# Side-chain replacements in a minibinder against MbtK

The binder covers a surface of the lysine N-acyltransferase MbtK, from Actinomycetota, where strands meet loops and short helical stretches, and acidic side chains lie among prolines and tyrosines. Structures and changes in binding are all computed by a model that assesses predicted interfaces; none is measured.

Target sequence: MAITFRLMTRDDLPLVHEWHQRPHVARWWTARTTFEETEAHYVPTIEGTEPTQHYLALLDGEPLGMIQTYLVSDYPDYAALIEEGEGTAGLDLFIGDEAQTGRGLGTEMIRRFVEEIVFARPETIACTADPDLENTASVRAFEKAGFRAVREFVDPEDGQLHALVRRERS

Starting binder: MDRREFYRRMRDPEGWARLYELLAAAVDRGDRAEIFSALDDHLARGGTLDQFYFALQRVLAEQR

Computed backbone of the complex, before any changes:
């Protein structure tokens, strides 16, 4: 059983859009009710006009979910909010099929992505994520993947308390 | 987290787009001198080595 990653393409967007309609995703992610809203979010990164990179995660070649990464220092207001800088990459993910959640696949996605993609870059010394504290499954998945909770903060965009979790390059 | 709003505004989106475009073309042509020129241009504009490796990793992944 192997998790692999490839860059998201426009051809993935119908599936990704359908995933965004699912309650277990929509609970934690900005609503993308129309396909045009999904395109508006993903197409700039797919075409390279925005640096955030979206990957499709595959389990034995079948779509499992989405994982994205960015350099925290590219986003100065966010960098200041979470008190991180150069050398830190951010990470966000979801599993598309609710039936596949709760089986350690989130932990494995995080672990493999960090080791194979994030820390393959020589200048990246740490990786962070900021799950909503109420998303306890996500917080646990990051902790099992070697991240430590380092603080809590209120995200001004959603008004919710988030955990900042961090893993350093070993 | 879905970071497209106010506090996720990129500092220099034009600088990113320039780096990505120059690197994509250089890698497509297999021209190492152009890759180093893209790096030098990026650093001269105040960019970082982190950004260069991030863009390069992406461009190489696109070739697969």
């Amino acid at each position: 059983m192997a998790i692999t990653f490839r860059l998201m393409t426009r051809d993935d967007l119908p599936l990704v859009h359908e995933w965004h309609q699912r309650p277990h995703v929509a609970r934690w992610w900005t609503a993308r009710t129309t396909f045009e809203e999904t395109e508006a979010h993903y197409v700039p990164t797919i075409e390279g006009t925005e640096p955030t990179q979206h990957y499709l995660a595959l389990l034995d070649g079948e779509p499992l979910g989405m994982i994205q990464t960015y350099l925290v220092s590219d986003y100065p207001d966010y960098a200041a909010l979470i008190e991180e800088g150069e050398g830190t990459a951010g990470l966000d993910l979801f599993i598309g099929d609710e039936a596949q959640t709760g089986r350690g696949l989130g932990t494995e996605m995080i672990r493999r992505f960090v080791e194979e993609i994030v820390f393959a870059r020589p200048e990246t010394i740490a990786c962070t994520a900021d799950p909503d504290l109420e998303n306890t499954a996500s917080v646990r998945a990051f902790e099992k993947a070697g991240f430590r909770a380092v603080r809590e903060f209120v995200d001004p965009e959603d008004g919710q308390l988030h955990a900042l979790v961090r893993r350093e390059r070993s | 987290m879905d970071r497209r709003e106010f506090y996720r505004r990129m500092r220099d989106p034009e600088g990113w787009a320039r780096l990505y475009e120059l690197l994509a073309a250089a890698v497509d042509r297999g021209d190492r001198a152009e890759i180093f020129s893209a790096l030098d241009d990026h650093l001269a504009r105040g960019g970082t080595l982190d950004q260069f490796y991030f863009a390069l990793q992406r461009v190489l992944a696109e070739q697969r």

The binder meets this surface with its N-terminal loop, helix 1 and helix 3. Each design is made from the working design, the best so far, and compared with it.

## D50S

Predicted affinity falls sharply with D50S. In helix 3, the aspartate hydrogen-bonds to the backbone of target G87 and rests against target E123, despite their like charges. The serine variant cannot be placed reliably, so any relief from repulsion apparently fails to make up for the lost aspartate.

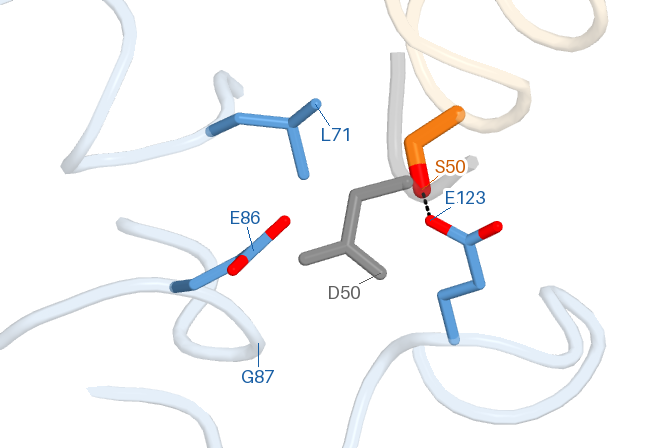
D50S near target L71, E86, G87 and E123, with the old side chain gray, the new one orange and target residues blue. Here and below, any dashes link polar atoms that lie close in one sampled model; some don't hold up in repeat predictions, and the text doesn't count them.

## Q63R

Q63R is expected to help and enters the working design. Neither side chain, at the end of helix 3, keeps a steady target contact. Elsewhere, binder E62 gains contact with target L7, while binder Y7 loses target E157. Arginine might suit this acidic target electrostatically, but the contacts do not establish a cause.

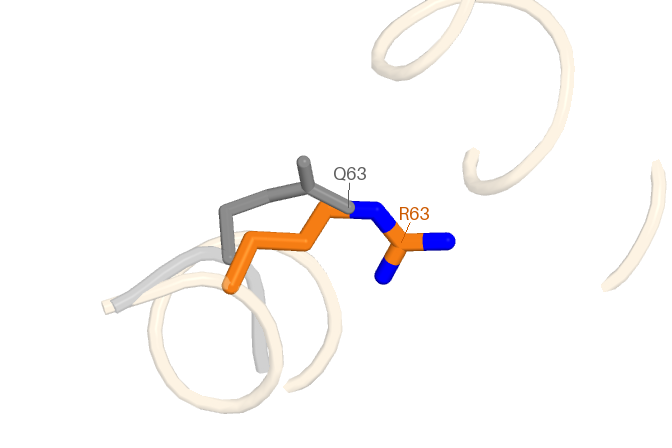
Q63R, with no target residue close enough to draw.

## E62A

E62A is expected to hurt badly. The helix 3 glutamate lies against target L7, and with alanine the model finds no dependable binding position. The longer side chain may be needed to reach that leucine, or its charge may matter.

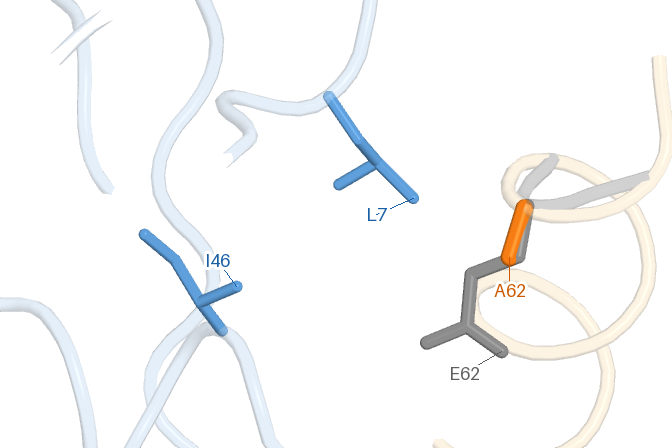
E62A overlaid on the earlier pose, near target L7 and I46.

## R9M

With R9M, predicted affinity drops steeply. This loop arginine only grazes target D74, Y75 and P76, yet the methionine variant has no reliable placement. Losing a positive charge beside an acidic patch is a plausible cause.

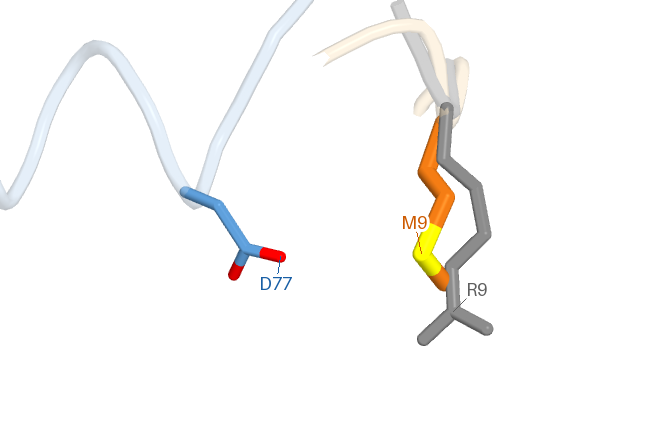
R9M beside target D77.

## D50S on the Q63R background

Made in the current working design, D50S again brings a large fall in predicted affinity. Here the aspartate contacts target L71 and E123 and hydrogen-bonds to target T124. Serine keeps only L71, suggesting that it is too short to bridge these residues. New contacts from binder M10 and R11 to target E50 and D74, respectively, do not compensate.

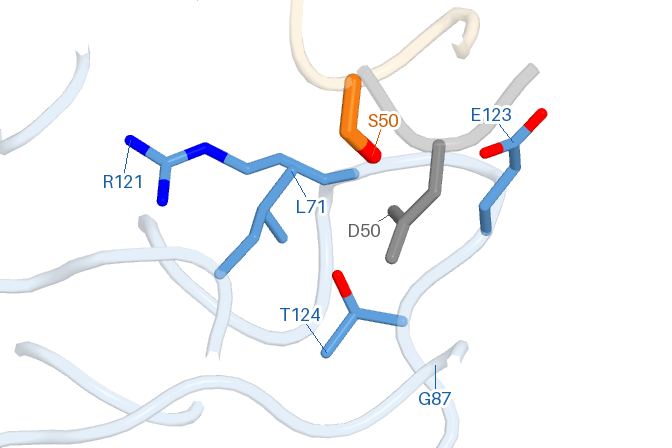
D50S among target L71, G87, R121, E123 and T124.

## Q51N/Q57E

The helix 3 pair Q51N/Q57E is expected to hurt severely, and its placement is uncertain. Binder Q51 touches target L71 and hydrogen-bonds to target D74, while binder Q57 bonds to target R121 and the I117 backbone. Asparagine shortens the reach, and glutamate cannot donate a hydrogen bond to a backbone carbonyl. Either could be responsible.

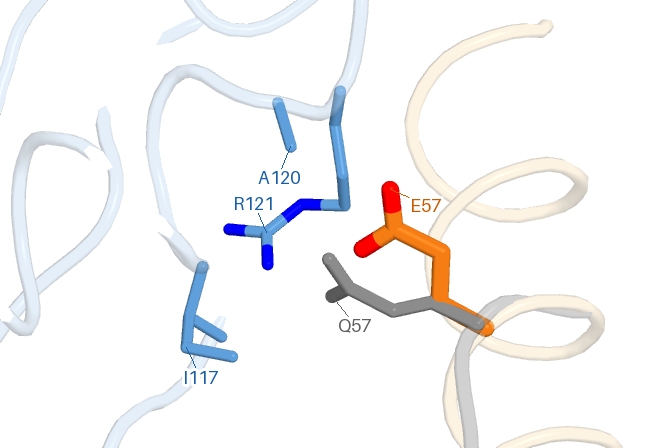
Q57E overlaid on the earlier pose, near target I117, A120 and R121.

## Y7V

Predicted affinity falls with Y7V. The loop tyrosine packs against target Y78 and hydrogen-bonds to target D155, whereas valine merely brushes target D77 and E157. Binder F6 also loses its backbone hydrogen bond to target E157. The site seems to reward a long aromatic side chain with a polar tip.

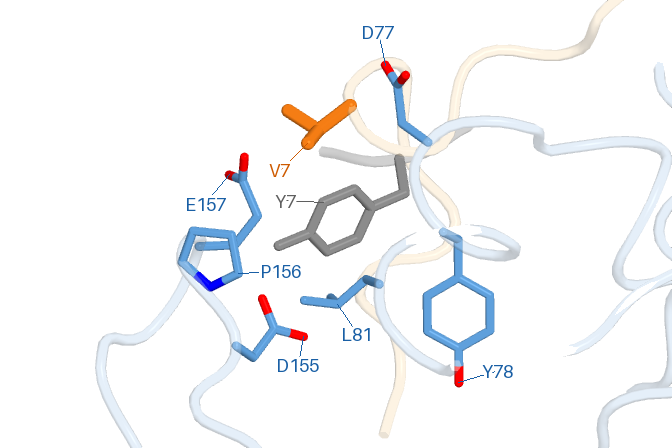
Y7V among target D77, Y78, L81, D155, P156 and E157.

## D50N/F54E

Combining D50N/F54E lowers predicted affinity greatly and leaves no trustworthy pose. Binder F54, in helix 3, nestles among target P51, Q53, T69, Y70, L71 and R121. Glutamate would put a charge where that ring packs, a likely penalty. Asparagine also alters the group that bonds to target T124, so the effects cannot be separated.

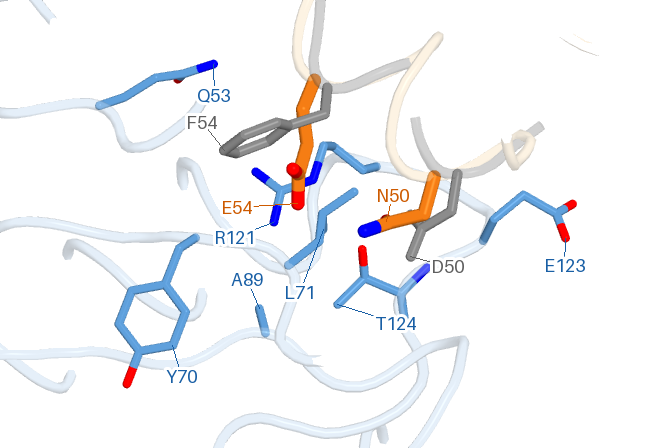
D50N/F54E overlaid on the earlier pose, near target Q53, Y70, L71, R121, E123 and T124.

## W16N/A61V

W16N/A61V is expected to do substantial harm, and the model cannot settle on a placement. In helix 1, binder W16 covers target E50 and P51 and hydrogen-bonds to the target G48 backbone. Asparagine offers much less surface. Valine adds branching in helix 3, where alanine meets target L7. The lost ring is the likelier cause, though it is not tested alone.

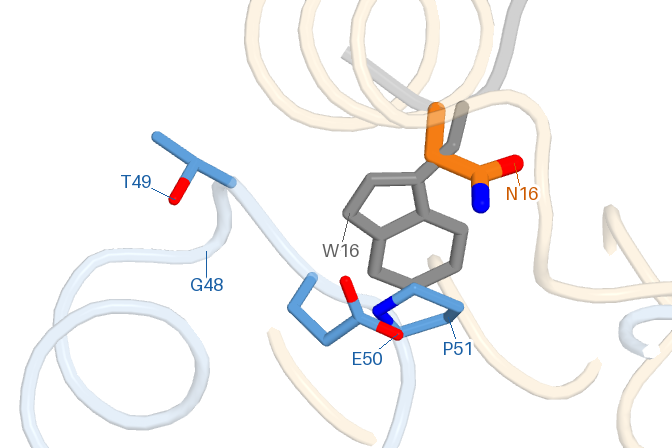
W16N overlaid on the earlier pose, beside target G48, T49, E50 and P51.

## Q57S/A61E

Predicted affinity is far lower with Q57S/A61E. Serine retains the hydrogen bond to target R121 but loses the one to the target I117 backbone. Glutamate reaches target Y55 as well as L7, bringing charge to a largely nonpolar patch. Binder D50 also loses its bond to target T124, and binder F54 its contact with target P51, suggesting a wider disturbance of helix 3.

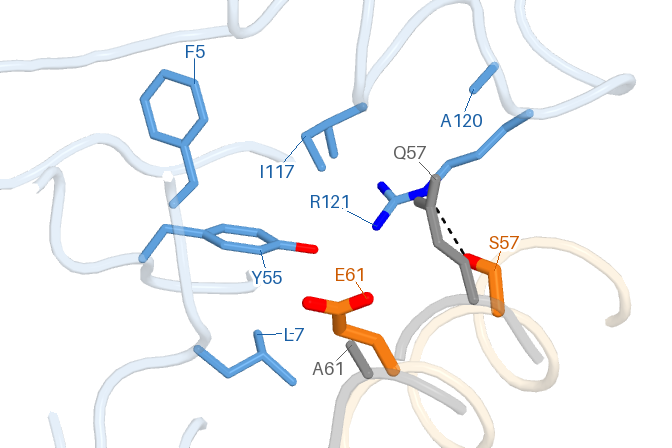
Q57S/A61E near target F5, L7, Y55, I117, A120 and R121.

## R9K

R9K leaves predicted affinity essentially unchanged, so arginine stays. Lysine skims the same target residues, D74, Y75 and P76, although binder D2 loses a salt bridge to target R32. Together with R9M, this suggests that positive charge matters more here than exact shape.

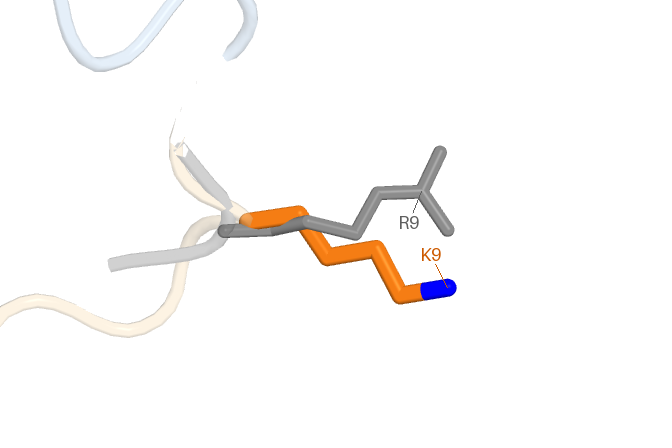
R9K, with no target residue near enough to show.

## T48I/A61D

A steep fall in predicted affinity follows T48I/A61D. In the loop before helix 3, isoleucine presses against target E86, which threonine hardly reaches. Aspartate keeps the contact with target L7 and hydrogen-bonds to target Y55. However, binder D50 loses target L71 and T124 and sits near the like charge of target E123. That shift may outweigh the new contacts, and either replacement could drive it.

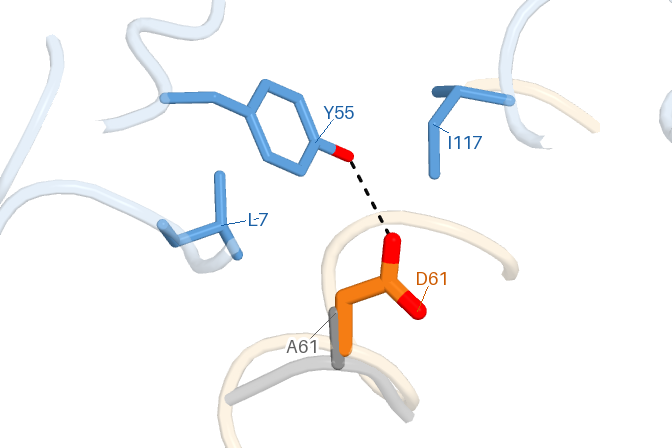
A61D near target L7, Y55 and I117.

## L49I/A61R

L49I/A61R is expected to hurt considerably. Isoleucine, in helix 3, keeps leucine's contact with target E123. Arginine gives up target L7 for Y55, I117 and a hydrogen bond to the target F5 backbone. Binder D50 again loses target L71 and lies near the charge of target E123. Both arginine's bulk and isoleucine's branching could unsettle the helix.

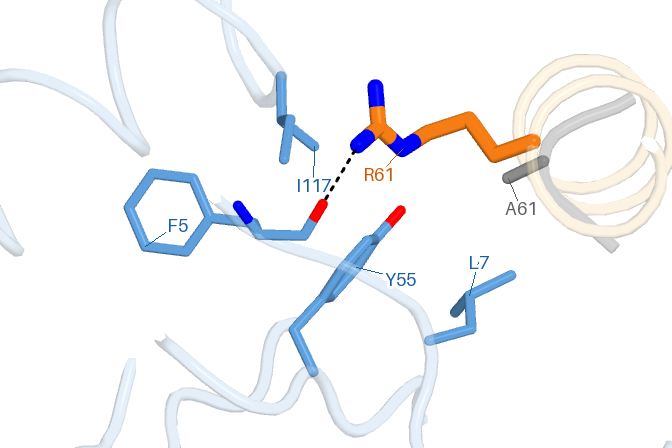
A61R among target F5, L7, Y55 and I117.

## M10V

Predicted affinity rises with M10V, which joins the working design. Both loop side chains pack against target P51 and Y75. Binder R11 gains contact with target D74, while binder F6 loses its backbone bond to target E157. Valine may fill the same space with less flexibility, though the contacts alone do not explain the gain.

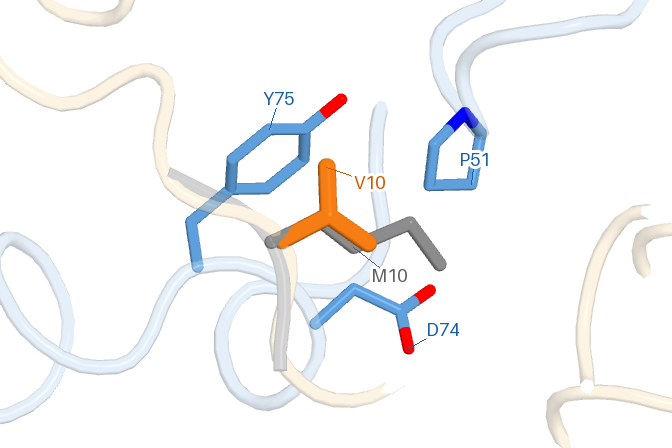
M10V beside target P51, D74 and Y75.

## R4I/R58H

R4I/R58H is expected to help, and both replacements are kept. In the loop, isoleucine gives up arginine's hydrogen bond to target T52 but packs against T52, Y70 and Y75. In helix 3, histidine stays against target Q53 and loses the bonds to the target T45 and I46 backbone. Binder M1 and R8 gain contacts with target D158 and H41, respectively. Nonpolar packing against the tyrosines is a plausible benefit, but neither replacement is isolated.

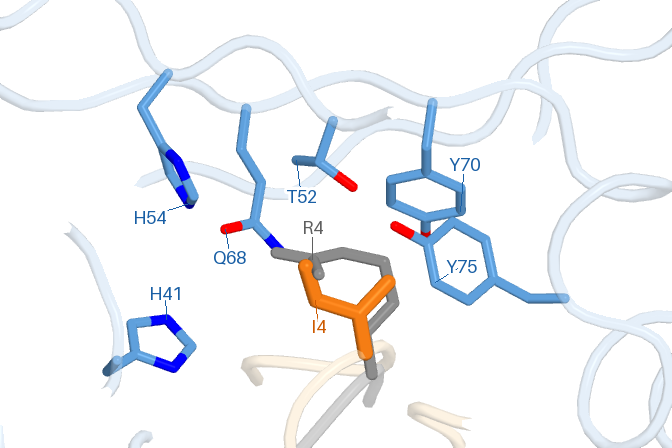
R4I near target H41, T52, H54, Q68, Y70 and Y75.

## A61I/E62D

A61I/E62D is expected to make little difference, and the working design stands. Both helix 3 positions still touch target L7, and isoleucine adds target Y55. In this pairing, then, position 61 appears to tolerate nonpolar bulk, and position 62 a shorter acid.

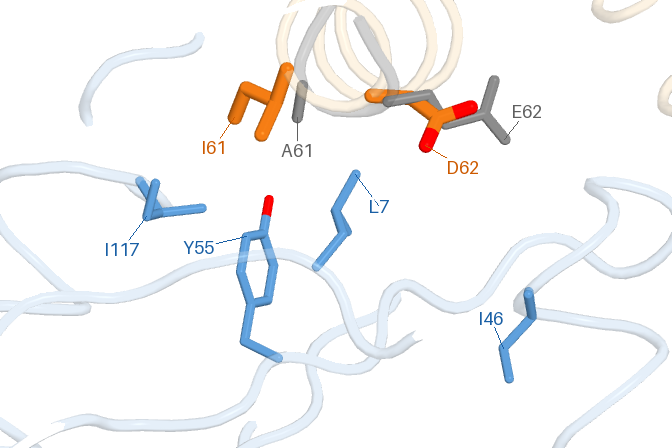
A61I/E62D near target L7, I46, Y55 and I117.

## The resulting design

The best design carries R4I/M10V/R58H/Q63R. Its predicted affinity is far above that of the starting binder, and its interface is modelled with confidence.

Final binder: MDRIEFYRRVRDPEGWARLYELLAAAVDRGDRAEIFSALDDHLARGGTLDQFYFALQHVLAERR

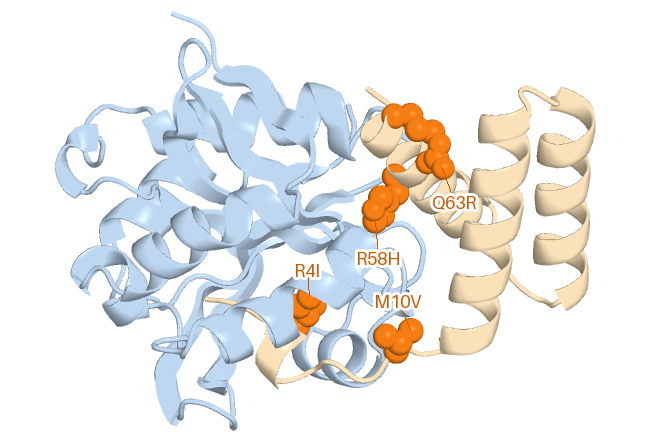
The final complex, with the target pale blue, the binder pale orange and side chains that differ from the start as orange spheres.

## What this surface wants

In the binder's N-terminal loop, the predictions favor tyrosine at 7, reaching target Y78 and D155, and valine at 10, against target P51 and Y75. They also favor a positive charge at 9, where arginine forms a salt bridge with target D77 in the final model. Isoleucine at 4 fits against target Y70 and Y75, though its benefit is seen only alongside H58.

In helix 3, they favor aspartate at 50, bonded to target T124, an acid at 62 beside target L7, and arginine at 63, for reasons that remain unclear. Paired replacements support, less directly, keeping the binder's W16 and F54 rings and the hydrogen-bonding glutamines at 51 and 57.

The predictions argue against serine at 50, methionine at 9, valine at 7 and alanine at 62. Alanine or isoleucine is the safer choice at 61, since every design with a charge there fares much worse, albeit always with a second replacement. New contacts at that position appear to be worth little if binder D50 loses its hold.